The target is UbiT, a ubiquinone biosynthesis accessory factor from Gammaproteobacteria.

Target sequence: MQSPFRLRHRAIESLPNLMKLNLKMMPFFMQKAVGERLLNQFFSDAIQDDELYFLEDKVMAILVKDLDYLLNITVQNGRISLLPLTAKADVTLSANHDDLVYMMTRFEDPDTLFFKRKLKIEGETALGLEAKNWLDSMELDILPNWCKTPLMQYAHELKRIEASLPESTAVLTP

Starting minibinder sequence: METEEEREERRRELRLLIRLARFVFEFPYRIFKGVVEDEGDEELEEALRAYKRRFERLIRRLEREVERE

Co-folded model of the target and the binder:
């Protein structure tokens, strides 16, 4: 009944569950402190150049669907702030975690992900347009090498895992 | 051939799961450690240590699964 090939697929399918568990092991106040420090470092030039003005006193939610994870982002007093889950979002960007990794590492561009409906922006129309324009204009070399190198390695591993999965299994799904 | 061959494959998949779990938890830990050490916040340092302990507990559980099959 159960075949050996199902065990390999189960190991690969466990990756999102491991990431969900990892996120639950970190309290929000730690995620906030680290996330704000990193985001303000990465986007300091963008903030200085007033590229994130559309987030002043607005909330953008980033929903990582396969991880059931919601991150609420705003800009307050020229700084990126992370808000708790109770915040009300004005615009929501949603995707699965692997597609976000592919976007961040330039394996996929945002327009392709939007066209394939792998990346969606919903909410206030004007804010949605501003968010899309920002994603299209973002210089993805903002990441320092100590972040970029492991992220690139992860993207390569994700692509290798996708290539090793049977194409016929996806086709046979009713 | 359900017995020995299937047990060997299950052990290989469990070892793969352990490697994935280590990557998933250790990579963010190294990033967080760098930021937390720069901040010097005692509450953040305690949270980081608690996170590390929970991860190590998970890995020990998975390793025991490999030993039991």
């Amino acid at each position: 009944m159960q075949s050996p090939f199902r065990l390999r697929h189960r190991a690969i399918e466990s990756l999102p569950n491991l990431m969900k568990l990892n996120l639950k092991m970190m309290p929000f106040f730690m995620q906030k402190a680290v996330g704000e420090r990193l985001l303000n470092q990465f986007f300091s030039d963008a903030i200085q150049d007033d590229e994130l003005y559309f987030l002043e006193d607005k909330v953008m939610a980033i929903l990582v669907k396969d991880l059931d994870y919601l991150l609420n982002i705003t800009v307050q007093n020229g700084r990126i702030s992370l808000l708790p889950l109770t915040a009300k979002a004005d615009v929501t960007l949603s995707a699965n975690h692997d597609d976000l990794v592919y976007m961040m590492t330039r394996f996929e561009d945002p327009d392709t992900l939007f066209f394939k409906r792998k990346l969606k922006i919903e909410g206030e129309t004007a804010l949605g347009l501003e968010a899309k324009n920002w994603l299209d204009s973002m210089e993805l070399d903002i990441l320092p090498n100590w972040c970029k190198t492991p992220l690139m390695q992860y993207a390569h591993e994700l692509k290798r895992i996708e290539a090793s999965l049977p194409e016929s299994t996806a086709v046979l799904t009713p | 051939m359900e017995t020995e061959e299937e047990r060997e494959e299950r052990r290989r998949e469990l070892r793969l799961l352990i490697r994935l779990a280590r990557f998933v938890f250790e990579f963010p830990y190294r990033i967080f450690k760098g930021v937390v050490e720069d901040e010097g916040d005692e509450e953040l340092e305690e949270a980081l240590r608690a996170y590390k302990r929970r991860f190590e507990r998970l890995i020990r559980r998975l390793e025991r699964e490999v030993e039991r099959e």

Every structure and every change in binding described here is a computed prediction, not a measurement.

Q: What does V35→I, in the binder's first helix, do to the starting design?

A: Predicted binding is essentially unchanged. Valine and isoleucine both rest against the target's V34, R37 and L38. Both are branched and nonpolar, and the extra carbon appears to fit without finding a new partner. The starting design remains the running best.

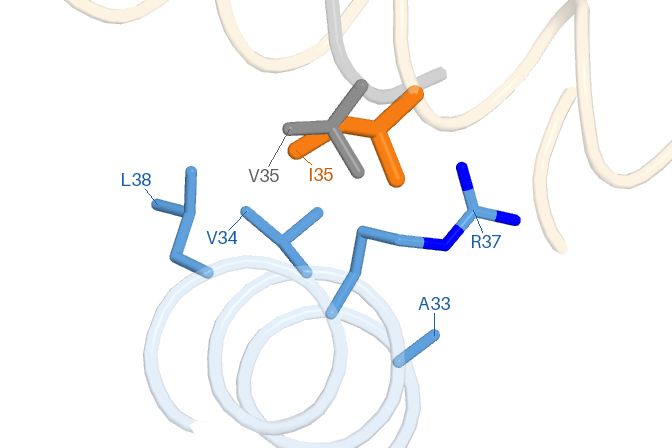
Binder V35→I, with the old side chain in gray, the new one in orange, and target residues A33, V34, R37 and L38 in blue. In every panel, a dashed line is a polar contact in that particular model; the text goes by what most predictions agree on, which may be fewer bonds.

Q: How does the binder fare with Y51→A in its second helix?

A: Predicted affinity decreases sharply, and the variant is set aside. The tyrosine hydrogen-bonds to the target's N22 and lies against N22, M25, M26 and M30. The alanine variant cannot be placed reliably on the target, so its contacts are unknown. A methyl group presumably replaces neither the ring's broad contact with the methionines nor the hydrogen bond.

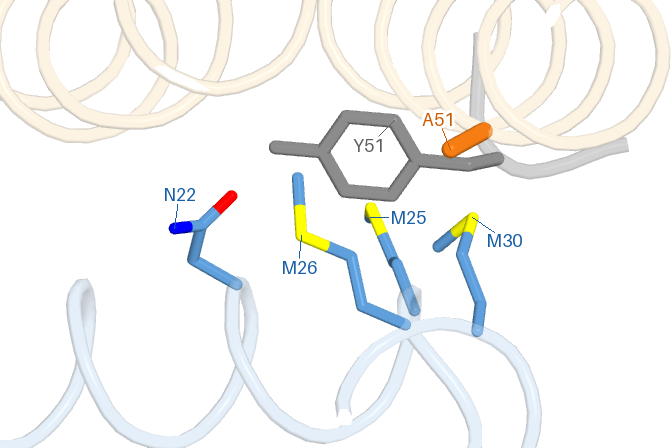
Binder Y51→A with target residues N22, M25, M26 and M30.

Q: What follows from E9→D, early in the binder's first helix?

A: The replacement is computed to be about neutral, so the running best stands. Glutamate has no lasting contact with the target, and aspartate only grazes the target's M1. Elsewhere, binder A47 loses contact with target M30. Shortening a peripheral side chain while keeping its charge seems to matter little.

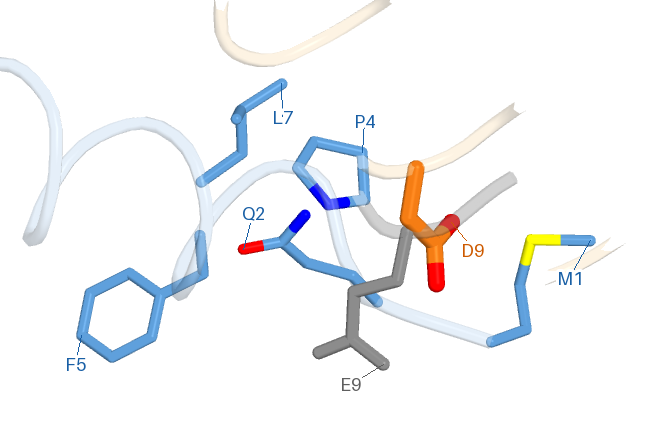
Binder E9→D with target residues M1, Q2, P4, F5 and L7.

Q: What happens with Y51→L in the binder's second helix?

A: The variant is predicted to bind more weakly, and Y51 stays. No dependable pose emerges to show what leucine touches. It is nonpolar, which ought to suit the target's M25, M26 and M30, but it has no flat ring and no hydroxyl to offer the target's N22. Hydrophobicity alone is probably not enough here.

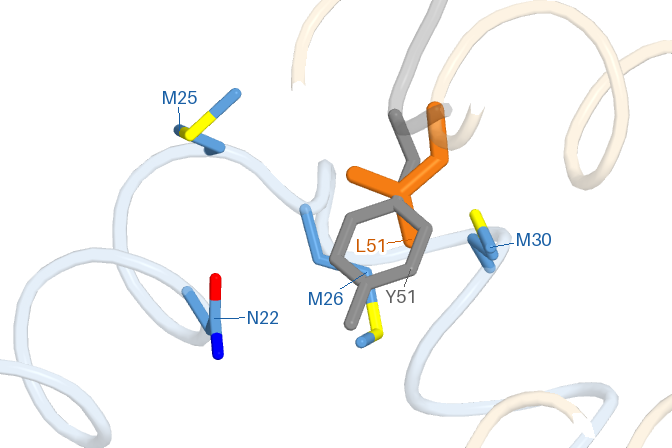
Binder Y51→L with target residues N22, M25, M26 and M30.

Q: How does E43→I, near the start of the binder's second helix, compare with the running best?

A: Predicted affinity stays about level, and the replacement is not kept. Either side chain leans on the target's F29. Binder F23, F27 and R30 gain contacts with target E157, Y154 and P150, respectively, while binder F25 leaves target M25 and binder I31 leaves target W146. A nonpolar partner for F29 looks suitable, but these shifts bring no evident net benefit.

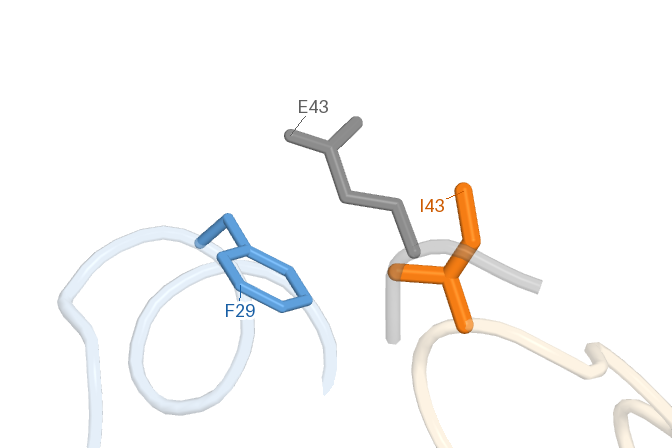
Binder E43→I with target residue F29.

Q: What is the effect of D38→E + L58→F, one in each binder helix?

A: Predicted binding is improved, and this variant becomes the running best. Leucine at 58 meets only the target's L21, whereas phenylalanine spreads over L18, L21 and M25. At 38, aspartate's salt bridge to target R37 disappears, and glutamate finds no steady partner.

The backbone of binder V24 also gains a hydrogen bond to target N22, and binder I31 and V35 reach target C147 and W146, respectively. Binder F25 draws away from target L21, N22 and M25. Wider coverage of a nonpolar patch by F58 is a plausible cause, but the pair does not reveal each replacement's share.

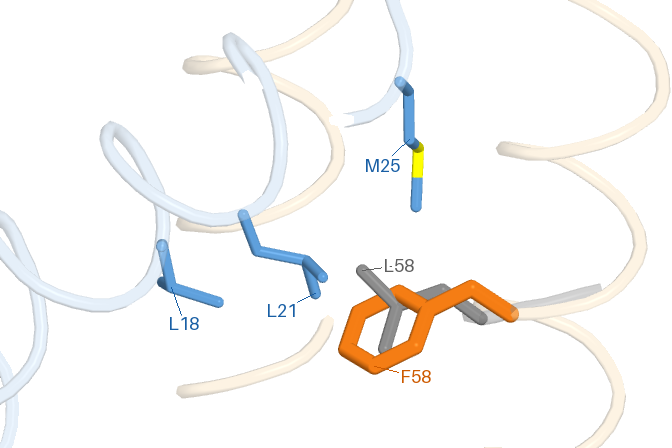
Binder L58→F with target residues L18, L21 and M25.

Q: On this new background, what does F58→Q in the binder's second helix do?

A: It is expected to reduce affinity, so F58 is retained. Glutamine still touches the target's L21 but gives up L18 and M25. Binder V24 loses target L18 and its backbone hydrogen bond to target N22, and binder V35 loses target W146. A polar amide is probably a poorer match than an aromatic ring for this leucine and methionine surface.

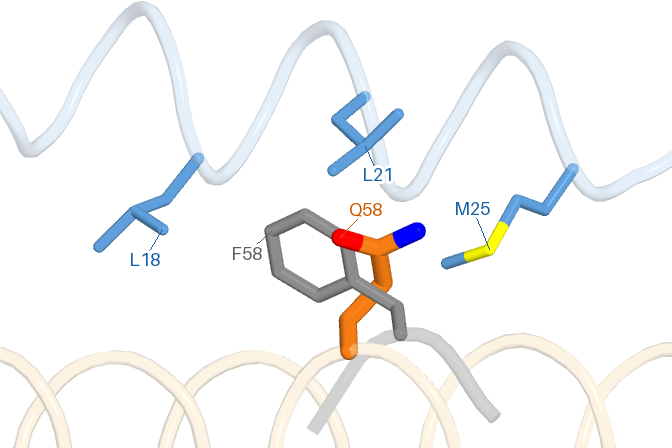
Binder F58→Q with target residues L18, L21 and M25.

Q: How does L20→F + V35→N, both in the binder's first helix, turn out?

A: The pair is computed to be strongly unfavorable and is dropped. In the running best, binder L20 skims the target's A11, I12 and L18, while binder V35 nestles against the target's V34, R37 and W146. The variant's placement is too uncertain to assign new contacts. Phenylalanine might crowd the target helix, or asparagine might bury an unpaired amide, and either or both could be responsible.

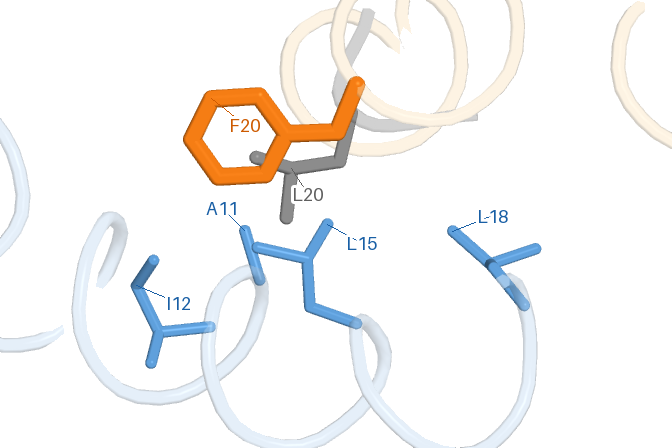
Binder L20→F with target residues A11, I12, L15 and L18.

Q: What comes of V24→F, midway along the binder's first helix?

A: Predicted affinity decreases, and valine stays. Its side chain fits against the target's L18, M19 and N22, whereas phenylalanine lies on L15 and M19. The backbone hydrogen bond to N22 survives. Binder A21, F23 and I31 lose their respective contacts with target L18, Y154 and C147, which suggests that the larger ring disturbs the surrounding fit.

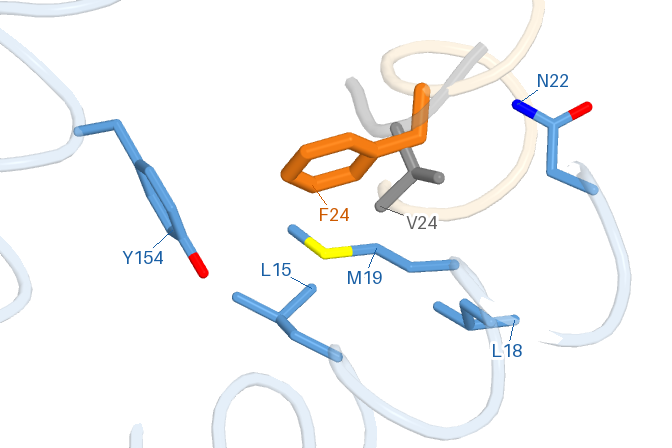
Binder V24→F with target residues L15, L18, M19, N22 and Y154.

Q: What is the result of E13→I + G34→W, far apart along the binder's first helix?

A: Predicted binding is reduced, and neither replacement is carried forward. Isoleucine keeps glutamate's contact with the target's L7 but loses both the packing and the salt bridge with R10. Glycine only brushes the target's W146, while tryptophan settles on target L38. Binder V35 loses W146, although binder L20, F23 and F25 gain contacts. The cost could come from the missing charge pair, the bulky tryptophan or both.

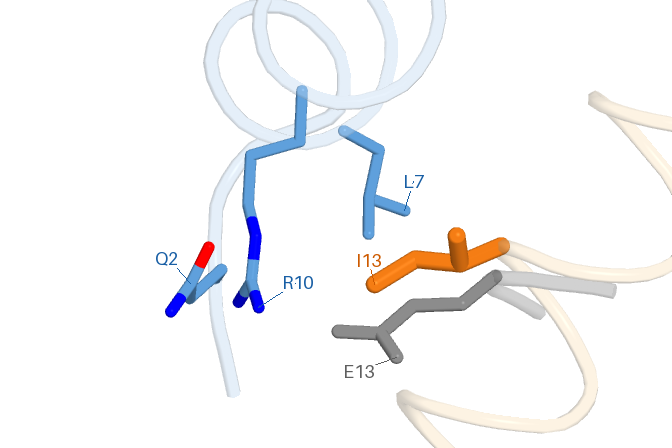
Binder E13→I with target residues Q2, L7 and R10.

Q: Where does F27→I, in the binder's first helix, leave the design?

A: Predicted affinity is much the same, and the running best keeps F27. Phenylalanine sits on the target's P150, and isoleucine touches both P150 and Y154. Binder L16 and L20 also pick up target L7 and L18, respectively. This site seems to accept a branched nonpolar side chain about as readily as a ring.

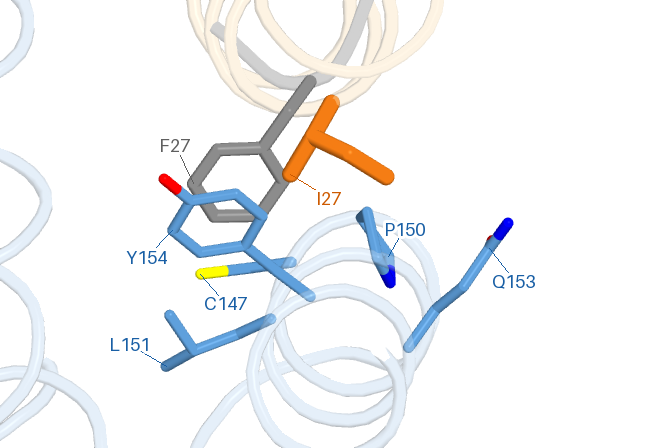
Binder F27→I with target residues C147, P150, L151, Q153 and Y154.

Q: What happens when the binder's first helix carries L16→A + V36→A?

A: This variant is predicted to bind more weakly and is discarded. Leucine at 16 covers the target's A11, while alanine hardly reaches L7 and A11. Position 36 has no persistent target contact in either form. Binder L20 gains target L15, but binder I31 and L44 lose target C147 and A33, respectively. Thinner packing at 16 may contribute, though an indirect effect of 36 on the binder's shape cannot be excluded.

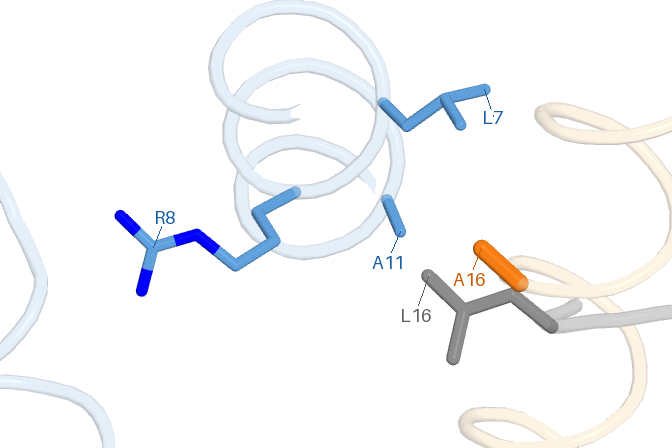
Binder L16→A with target residues L7, R8 and A11.

Q: How does the design respond to F25→H in the binder's first helix?

A: Predicted affinity increases greatly, making this the running best. Phenylalanine makes only glancing contact with the target's N22, whereas histidine hydrogen-bonds to it. Binder P28 also comes against target M19. The likely explanation is that a smaller ring with polar nitrogens can pair with the asparagine amide, as a purely hydrocarbon ring cannot.

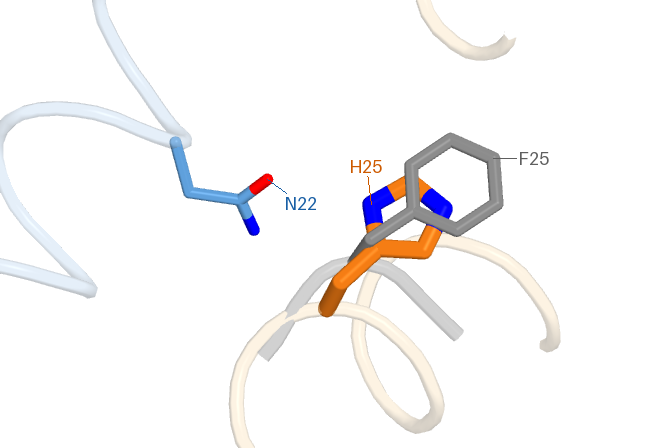
Binder F25→H with target residue N22.

Q: With H25 in place, what does P28→F, a turn further along the same binder helix, do?

A: It is expected to enhance affinity, and it joins the running best. Proline touches only the target's M19, while phenylalanine spans M19, N22, L23 and M26. Binder F27 trades target Q153 for L151, and binder E38 comes against target R37. Binder V24 loses target L15, and H25 loses its hydrogen bond to target N22, so that bond appears dispensable here. The gain could reflect added packing or the removal of proline, which tends to distort a helix.

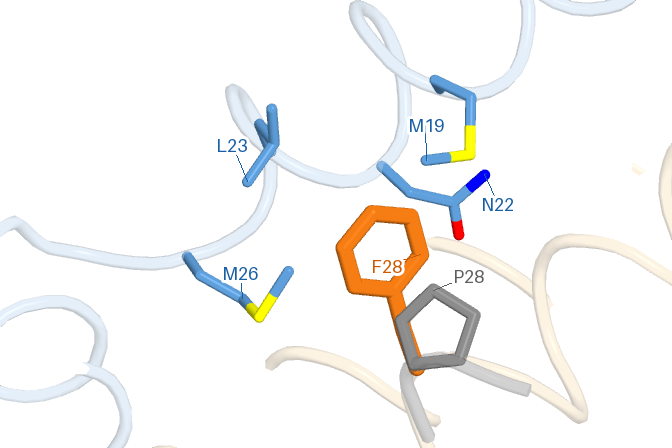
Binder P28→F with target residues M19, N22, L23 and M26.

Q: What about F28→V at the same binder position?

A: Predicted binding is roughly unchanged, so F28 remains. Valine keeps the target's M19 but does not reach N22, L23 or M26. Binder H25 regains its hydrogen bond to target N22, binder F27 and V35 gain target M19 and L38, respectively, and binder A47 loses target F29. The recovered contacts may offset the smaller side chain, or having a nonpolar residue other than proline may matter more than having a ring.

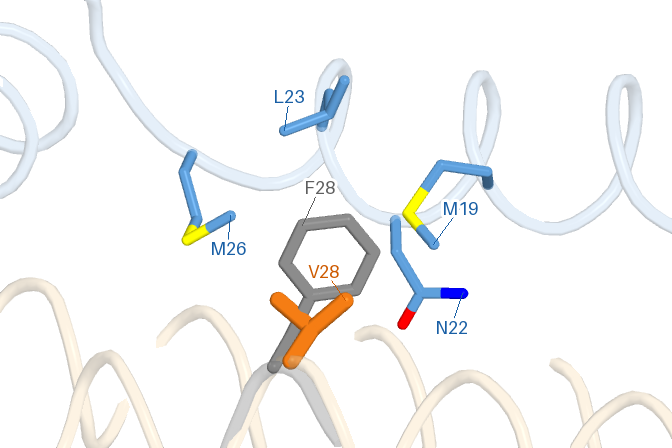
Binder F28→V with target residues M19, N22, L23 and M26.

Q: How does E13→Y, in the binder's first helix, measure up?

A: It is computed to make little difference and is not adopted. Glutamate's salt bridge with the target's R10 gives way to tyrosine lying against R10 and A11, and binder F58 gains target L18. The new packing may compensate for the charge pair, which does not appear essential.

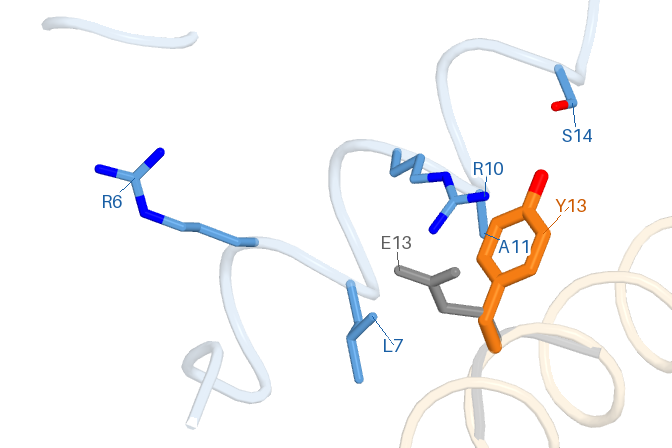
Binder E13→Y with target residues R6, L7, R10, A11 and S14.

Q: What is the outcome of V24→Y + G34→T in the binder's first helix?

A: Predicted binding is greatly reduced, and the running best stands. Tyrosine keeps valine's contacts with the target's L18 and M19, adds L15 and Y154, and hydrogen-bonds to Y154. Threonine presses on the target's W146, which glycine scarcely touches. However, binder R30 loses target P150, and binder E38 loses its packing against target R37 and its hydrogen bond to target W146. Added bulk may prop the surfaces apart, as would fit V24→F, but the two replacements cannot be judged separately.

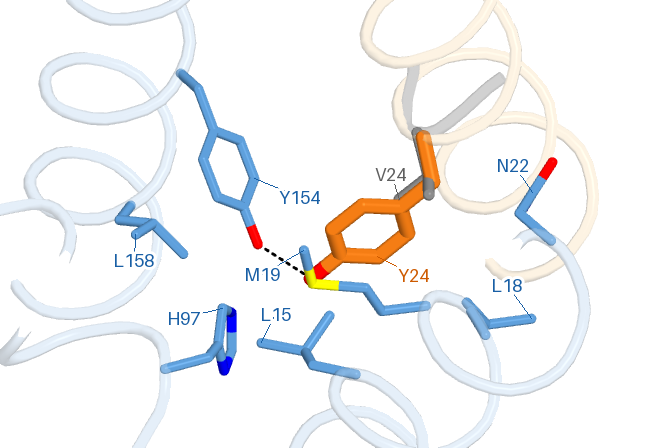
Binder V24→Y with target residues including L15, L18, M19, N22 and Y154.

The best design overall carries D38→E + L58→F + F25→H + P28→F. It is predicted to bind far more tightly than the starting design, and its interface is modelled with confidence.

Final sequence: METEEEREERRRELRLLIRLARFVHEFFYRIFKGVVEEEGDEELEEALRAYKRRFERFIRRLEREVERE

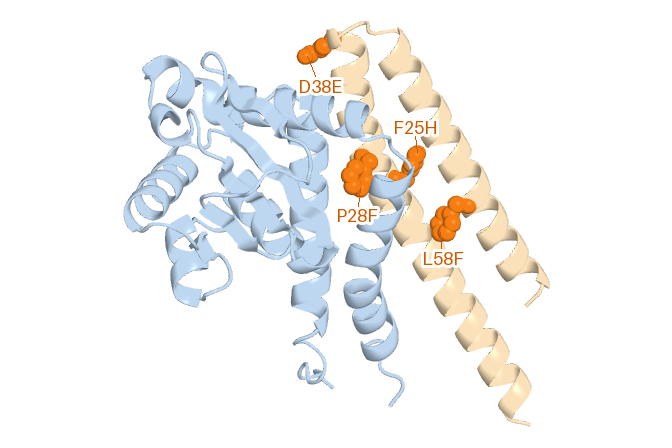
The whole final complex, with the target in pale blue, the binder in pale orange and the side chains that differ from the start as orange spheres.

For this target, the predictions favor a binder that covers the leucine- and methionine-rich surface from target L18 to M30 while accommodating the polar N22 within it. On the binder's second helix, that means tyrosine at 51, for both its ring and its hydrogen bond, and phenylalanine at 58 against target L21 and M25. On the first helix, it means compact valine at 24, histidine in place of phenylalanine at 25, and a nonpolar residue such as phenylalanine or valine in place of proline at 28.

Nonpolar binder residues at 27, 31, 32 and 35 extend the modelled interface across target V34, L38, W146 and P150, with isoleucine tolerated at 27 and 35. Binder E38 and E39 pair with target R37, and binder E13 with target R10, although tyrosine serves about as well at 13.

The predictions argue against alanine or leucine at binder position 51, glutamine at 58 and a large ring at 24. More tentatively, because these replacements appear only in pairs, they also discourage isoleucine at 13, alanine at 16 or 36, extra bulk at 20 or 34, and asparagine at 35. A larger side chain deserves particular caution when its new contacts cost the fit of its neighbors.